# Reading the interface between a nanobody and a lipid-binding hydrolase

The target is a lipid-binding hydrolase from Chitinophagaceae, possibly a single domain of it: MKKLIICITTITLVYLTSCQKKPDVGGTATQKMSNEWWVKLYDPGGTELTDFGHIATYNTSANTNNQIWIDDQGEIWDFKIKVNADPSNLSFSANQAVSVVDQYNIKVTVTDGKIIENGGHSKNGVITDSIYMKIEFEDDPGTVYTIRGHARTRFAEDDYH

The starting binder is this nanobody, numbered sequentially along the chain: QVQLQESGGGLVQAGGSLRLSCAASGITISNFFKAWYRQTPGKQRERIAIILPRGFTDYVDSVKGRFTISRDDAKNTMYLQMNSLIPEDTAVYYCNLTRYPNNQVTEFWGRGTQVTVSS

Computed backbone of the complex, before any changes:
Amino acid sequence: MKKLIICITTITLVYLTSCQKKPDVGGTATQKMSNEWWVKLYDPGGTELTDFGHIATYNTSANTNNQIWIDDQGEIWDFKIKVNADPSNLSFSANQAVSVVDQYNIKVTVTDGKIIENGGHSKNGVITDSIYMKIEFEDDPGTVYTIRGHARTRFAEDDYH
Amino acid sequence: QVQLQESGGGLVQAGGSLRLSCAASGITISNFFKAWYRQTPGKQRERIAIILPRGFTDYVDSVKGRFTISRDDAKNTMYLQMNSLIPEDTAVYYCNLTRYPNNQVTEFWGRGTQVTVSS
């Protein structure tokens, strides 16, 4: 039991340390589009389905200037996909991208994906970038949800609980 | 015919606990948004807890830390564990299943179960 707990803690620490702690800052092709975000999921009528959940965007291992990962970390729908990205316009999209979530490889479509510099506010009113997308999931076909929110600050008092 | 049936309501003293169950028939709950709502007289029905198809949960502030929504897909049943009950929790509680096929809402409601918390 303690060995299993230690393994779980080790996996969590590796995940936390590999996510954002010491990337090669300024060395990624899509750095302006890489962040941690607090977002909500909205139904097609614009009604909130969730409070703030945590998602991440980051460069691909190939470090190209035309792709990023979006990873909702299981807090919205449970998806991780590569999307086409345009760093000059801060826009992104995907047409039936296959999620790499283990044993849940649904196709995900992203339209109207954008990051707006200084377009949002944190919990405590700090100006942050905002993120917005329309999104469709293979297991709920024909349904267009909205994910939108703002960048996470590095101050713990700005985090949602 | 789809049917949702709540059970587990009743009268309880403040500080007590209740567990509500919602058994579904005629439909499989696994791919639905699953929610508990409550309604007091003269007020609109309020969503207090939701569980997304993949298991993420969310609560209104007034019940966080006291109430827990859960599901058992094998029993086709969802639950609400209510701890540390206060008189303000007195309401009719409804279970709800919701999906949005083709951007249209499809939802099913239970008949409701009364919870009364005495001081």

Every structure and outcome here is a computer prediction, and none comes from an experiment.

## The CDR3 loop

If the binder's N103->Q were made, would you predict a stronger or weaker binder?

Much weaker, by prediction, so the starting design remains the parent sequence. N103 rests against target P44, pairs its backbone with that of G142 and hydrogen-bonds to the backbone of V144. Glutamine touches P44 and V144 but makes neither bond, and binder F33 loses contact with target L41 and W77. A new hydrogen bond from binder R54 to target Y104 does not compensate. The extra methylene probably carries the amide past its partner.

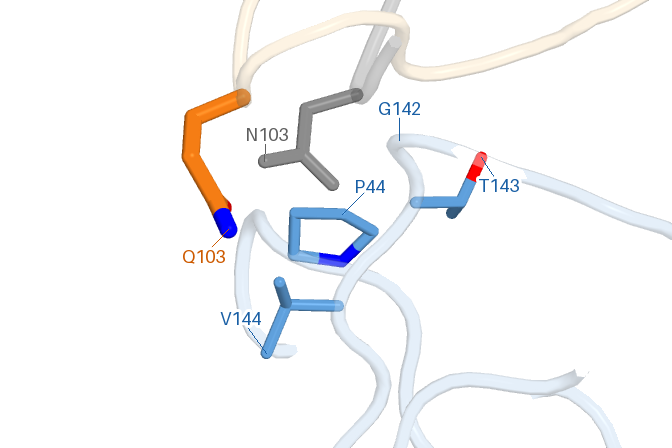
N103->Q beside target P44, G142, T143 and V144, with the old side chain in gray, the new one in orange and the target's residues in blue. Only one of the repeated predictions is pictured each time, with dashes for its possible hydrogen bonds; some don't hold up in repeat predictions, and the text doesn't count them.

How would you rate the binder's N103->R: is it predicted to help, hurt or be neutral?

It is predicted to hurt badly and is dropped. The variant cannot be placed reliably on the target, so its contacts are unknown. Since both longer side chains fare poorly, the site along target G142 to V144 seems to suit asparagine's short reach.

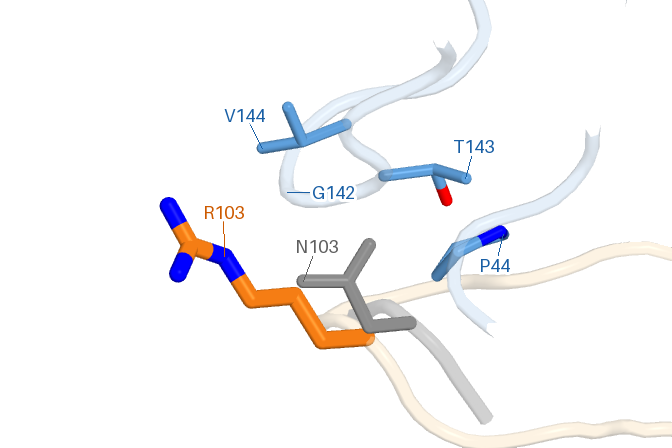
N103->R with target P44, G142, T143 and V144.

## The CDR2 face

If you tried R54->G in the binder, what outcome for binding would you anticipate?

A steep predicted decline, and R54 stays. Arginine forms a salt bridge with target D78 and lies against Y104. Glycine has no side chain for either job, and no dependable model of the complex emerges.

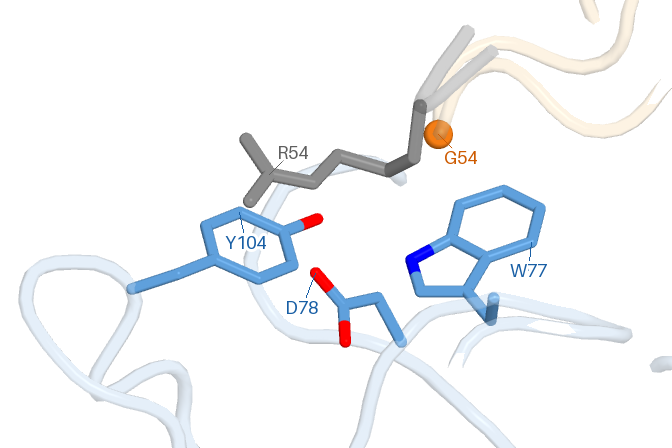
R54->G, overlaid on the parent's pose, with target W77, D78 and Y104.

Would the binder's R54->Y be expected to help or hurt the interaction?

It is expected to hurt greatly, leaving the parent sequence unchanged. Again the binding position is uncertain. Tyrosine offers bulk but cannot form a salt bridge with target D78, which suggests that filling the space is not enough.

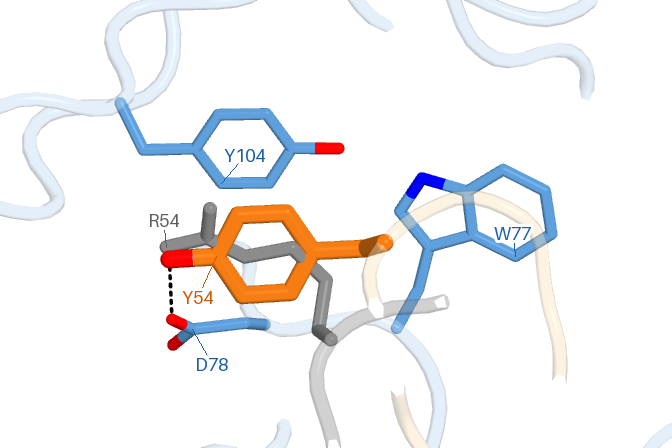
R54->Y with target W77, D78 and Y104.

In which direction do the binder changes L52->Y and F56->S together push predicted binding?

Sharply downward, and neither is kept. In the parent, both residues lean on target T50, and F56 also reaches E75. The variant docks differently, with Y52 against E75, S56 hydrogen-bonded to it and neither on T50. Losing that nonpolar cover may be the cause, but the two effects cannot be separated.

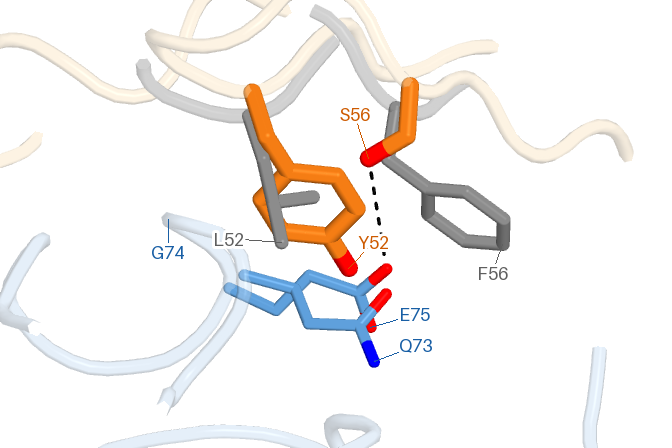
L52->Y and F56->S, with the old binder overlaid on the new pose, near target Q73, G74 and E75.

What verdict would you give the binder's F56->Y alone?

Favourable: predicted binding goes up, and this variant becomes the parent sequence. The ring stays against target T50 and E75, and a hydrogen bond to the backbone of E75 appears. The added hydroxyl probably supplies a polar anchor without sacrificing the ring's fit.

Elsewhere, binder R47 settles against target L49 and binder K64 bonds to the backbone of H161, while binder F33 leaves L41. Binder D61 replaces D58 as the negative charge close to target D51.

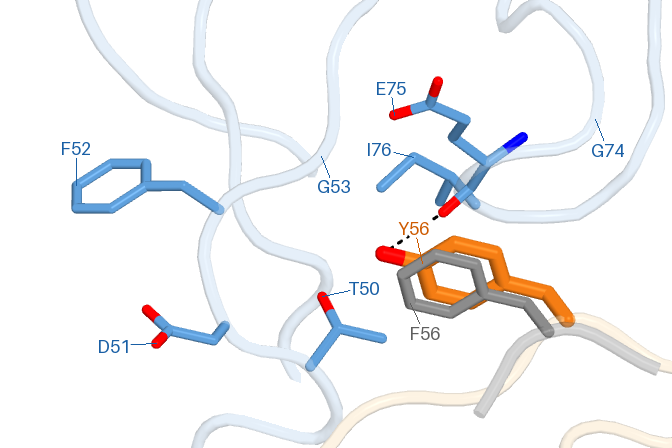
F56->Y among target T50, D51, F52, G74, E75 and I76.

If R54->Y were made in this new parent, would you predict a stronger or weaker binder?

Far weaker in the prediction, so arginine is retained. As before, the complex cannot be modelled with confidence. The gain at binder position 56 apparently cannot replace arginine's contacts with target D78 and Y104.

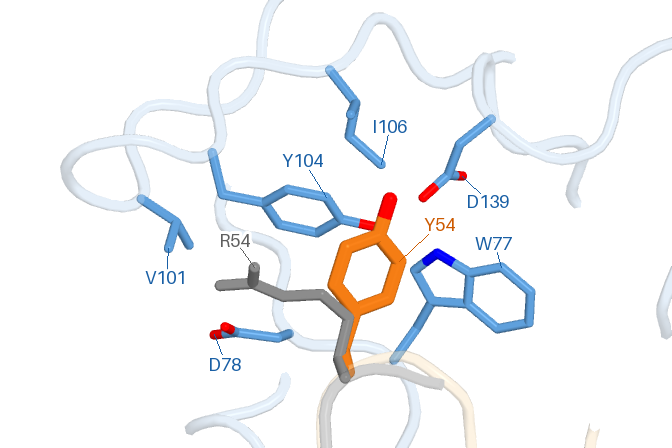
R54->Y, overlaid on the parent's pose, with target W77, D78, V101, Y104 and D139.

How would you rate the binder's L52->Y with Y56->K: helpful, harmful or neutral?

Very harmful to predicted binding, and both are discarded. Lysine might seem a match for target E75, but the parent meets that residue through ring contact and a backbone hydrogen bond. This variant has no trustworthy pose. Both pairs containing L52->Y also remove the ring at 56, so neither position can be blamed alone.

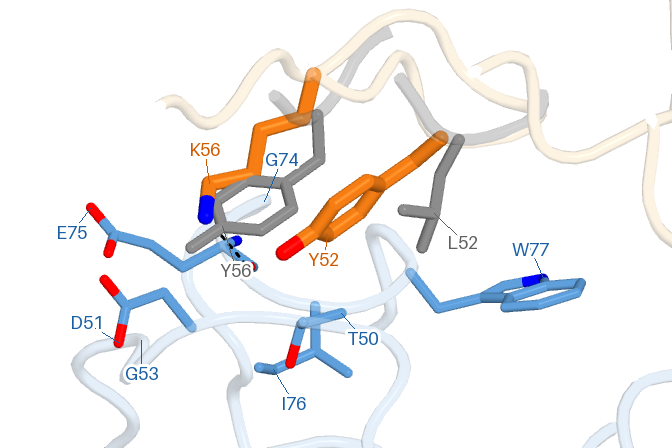
L52->Y and Y56->K near target T50, D51, G74, E75, I76 and W77.

## Across CDR1, CDR2 and CDR3

If you tried D58->S and N102->Y together in the binder, what would you anticipate?

A predicted improvement, and both enter the parent sequence. Serine keeps aspartate's contact with target T50 and its hydrogen bond to the backbone of D51, without bringing a negative charge to that acidic residue. N102 only grazes the target's P141 to T143 stretch, whereas Y102 lies against P141 and G142 and bonds to T143 through its own backbone. Binder I50 also gains contact with target L49. Either change, or both, could account for the gain.

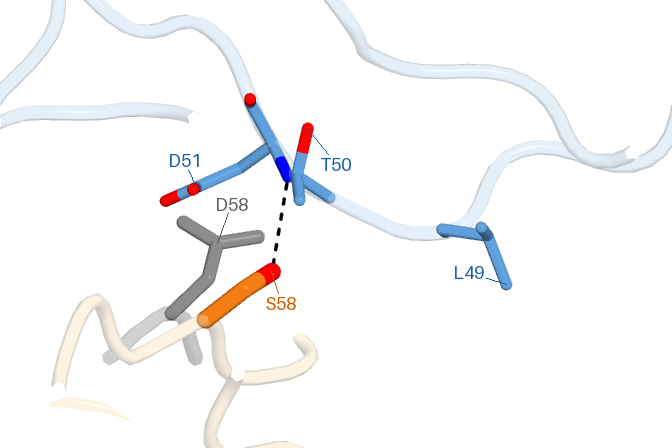
D58->S with target L49, T50 and D51.

Would the binder's N31->G be expected to help or hurt the interaction?

It hurts in the prediction, so N31 stays. Neither residue at this CDR1 position touches the target consistently, although binder Y56 loses a contact with target I76. Direct contacts do not explain the result; glycine may loosen the loop.

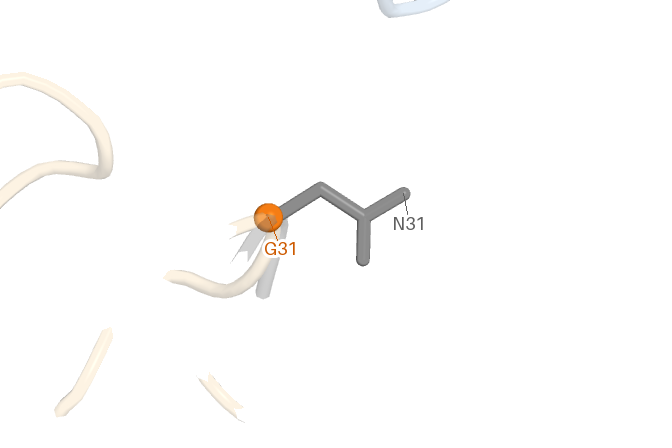
N31->G, with no target residue near enough to be drawn.

In which direction do the binder changes Y56->V and Y100->V together move predicted binding?

Downward, and both tyrosines remain. V56 still touches target T50, E75 and I76. V100 keeps the backbone hydrogen bond to T143 and touches that residue, but gives up tyrosine's bond to D43 and its contacts with D43, P44, L49 and Y145. Binder R47 and I50 also let go of target L49, though binder Y102 and N103 gain backbone bonds to P141 and T143, respectively. The losses make position 100 the likelier cause, but this pair does not isolate it.

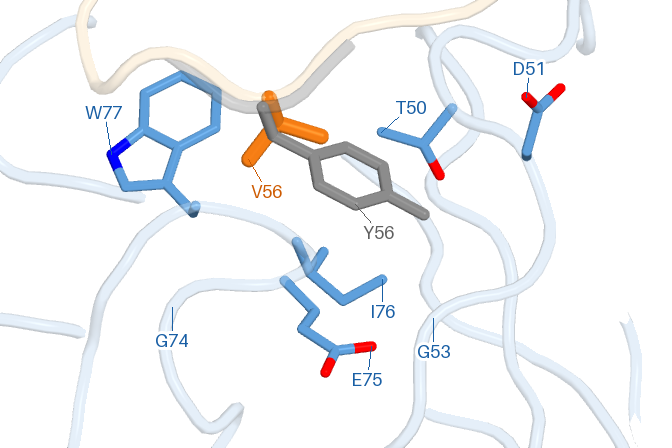
Y56->V near target T50, G74, E75, I76 and W77.

What verdict would you give the binder's F32->L?

Unfavourable: predicted binding goes down, and F32 is kept. Neither side chain has a lasting hold on the target. Binder P53 gains contact with target W77, while binder I50 and Y56 lose L49 and I76, respectively. The effect appears indirect, perhaps because the ring supports the neighbouring loops.

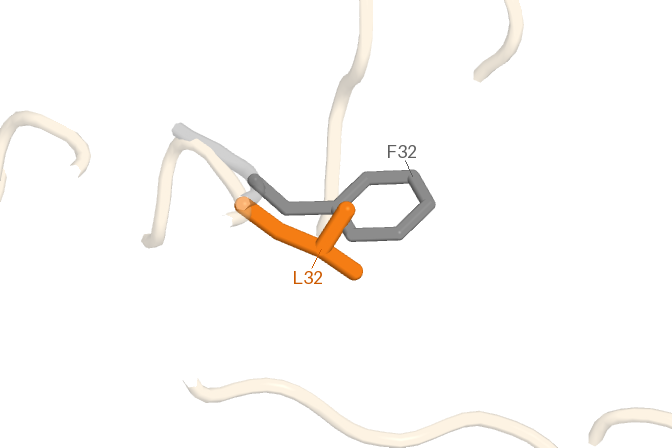
F32->L, with no target residue within drawing range.

If the binder's I50->T were made, would you expect a stronger or weaker binder?

A much weaker one is predicted, and the change is rejected. Isoleucine makes a hydrophobic contact with target L49, which the smaller, more polar threonine hardly reaches. Binder R47 loses both its contact and its backbone bond with L49, and binder Y56 leaves target T50. New contacts from binder L52 to I76 and from Y56 to G74 do not make up for this. I50 plausibly helps seat this whole side of the interface.

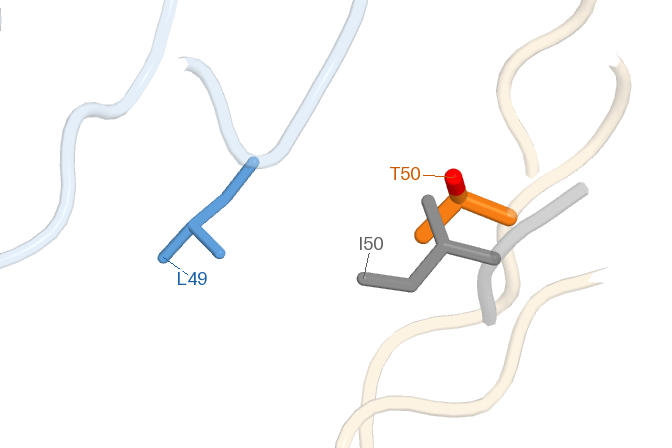
I50->T beside target L49.

## CDR3 and CDR2 along the target's loops

How would you rate the binder's Y100->A: does it help, hurt or leave predicted binding alone?

It hurts severely in the prediction, so Y100 stays. Alanine cannot span target D43, P44, L49 and Y145 or offer a hydroxyl to D43, and the variant finds no convincing position on the target. Made alone, this change supports the inference that the large side chain at 100 is an anchor.

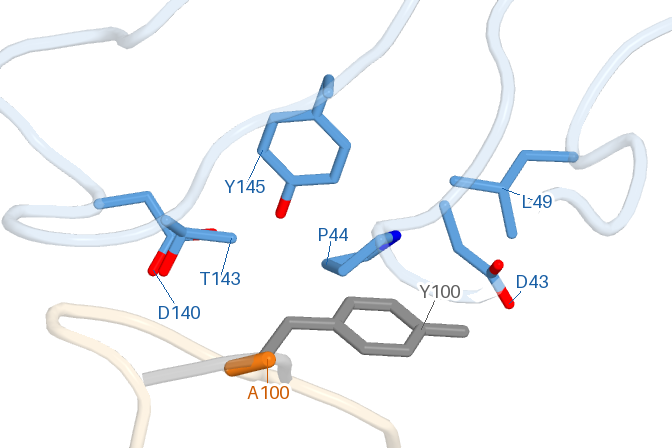
Y100->A, overlaid on the parent's pose, with target D43, P44, L49, D140, T143 and Y145.

If you tried P101->L in the binder, what outcome for binding would you anticipate?

An improvement is predicted, and leucine joins the parent sequence. Proline only brushes target D140 and T143. Leucine sits against D140 and P141, and its backbone hydrogen-bonds to T143. Binder Y102 gains a backbone pairing with target P141, and binder N103 gains backbone bonds with G142 and T143, although binder I50 loses its L49 contact. Replacing proline frees a backbone NH and relaxes the chain, which probably lets CDR3 lie closer along this loop.

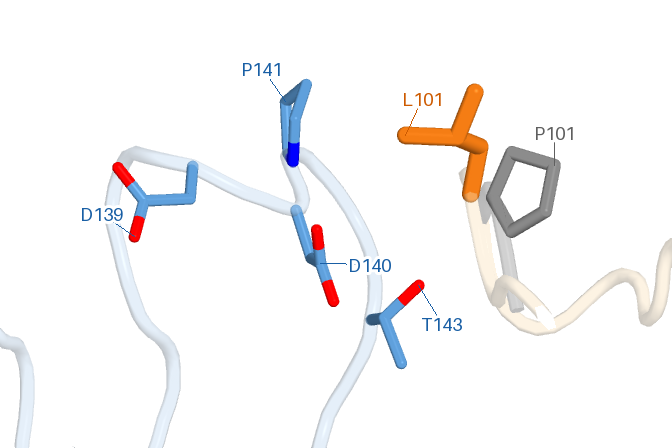
P101->L beside target D139, D140, P141 and T143.

Would the binder's Y56->F with S58->D be expected to help or hurt the interaction?

They are expected to hurt, and neither is adopted. Both restore starting residues. F56 still touches target T50 and E75, but lacks tyrosine's contact with I76 and its hydrogen bonds to the backbones of F52 and E75. D58 keeps the bond to the backbone of target D51 but sets like charges side by side. Binder F33 regains target L41, to no net benefit. The result agrees with the earlier gain from F56->Y, though the share due to position 58 remains unknown.

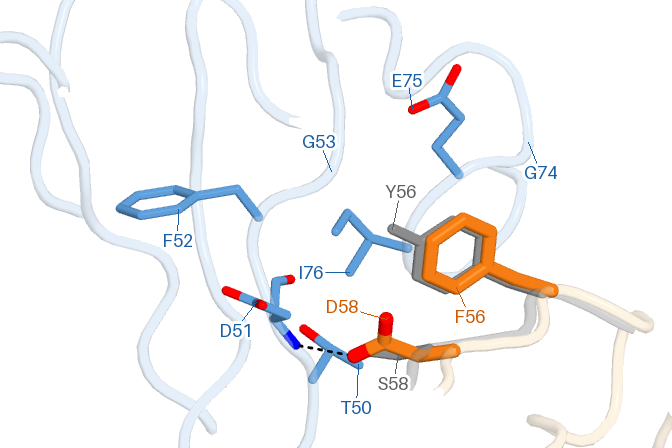
Y56->F and S58->D among target T50, D51, F52, E75 and I76.

## The whole interface

The best design carries F56->Y, D58->S, P101->L and N102->Y. It is predicted to bind far better than the start, with a confidently modelled interface.

Its sequence is: QVQLQESGGGLVQAGGSLRLSCAASGITISNFFKAWYRQTPGKQRERIAIILPRGYTSYVDSVKGRFTISRDDAKNTMYLQMNSLIPEDTAVYYCNLTRYLYNQVTEFWGRGTQVTVSS

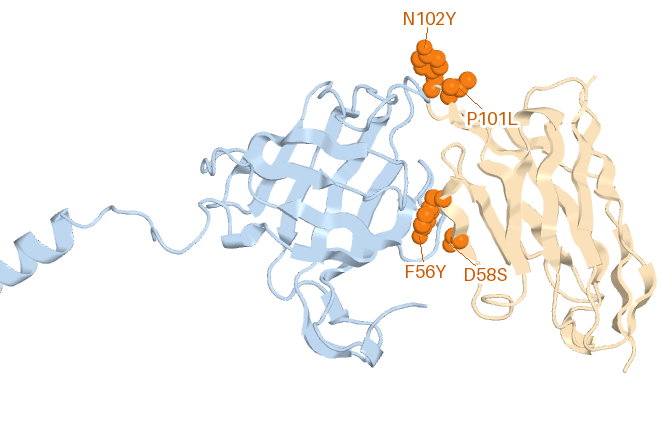
The final complex, with the target in pale blue, the binder in pale orange and the side chains that differ from the start as orange spheres.

In the binder's CDR2, the predictions favor arginine at 54 for target D78 and Y104, and tyrosine at 56 to cover T50, E75 and I76 while bonding to the target's backbone. A small, neutral polar residue at 58 appears to suit target D51, although serine is never tested alone.

In CDR3, they favor a large aromatic anchor at 100, leucine over proline at 101 and a short amide at 103. Tyrosine at 102 fits against target P141 and G142, but its benefit is seen only alongside D58->S. Much of this loop's grip comes from backbone hydrogen bonds along target P141 to V144.

Binder F33 against target L49, W77 and Y145, R47 on the backbone of E48 and L49, and R99 paired with D140 also contribute contacts, though none is varied here.

The predictions argue against removing the charge at binder position 54, shrinking 100, lengthening 103, making 50 smaller and polar, or combining tyrosine at 52 with loss of the ring at 56. They also favor keeping N31 and F32, which seem to matter even without steady contact with the target.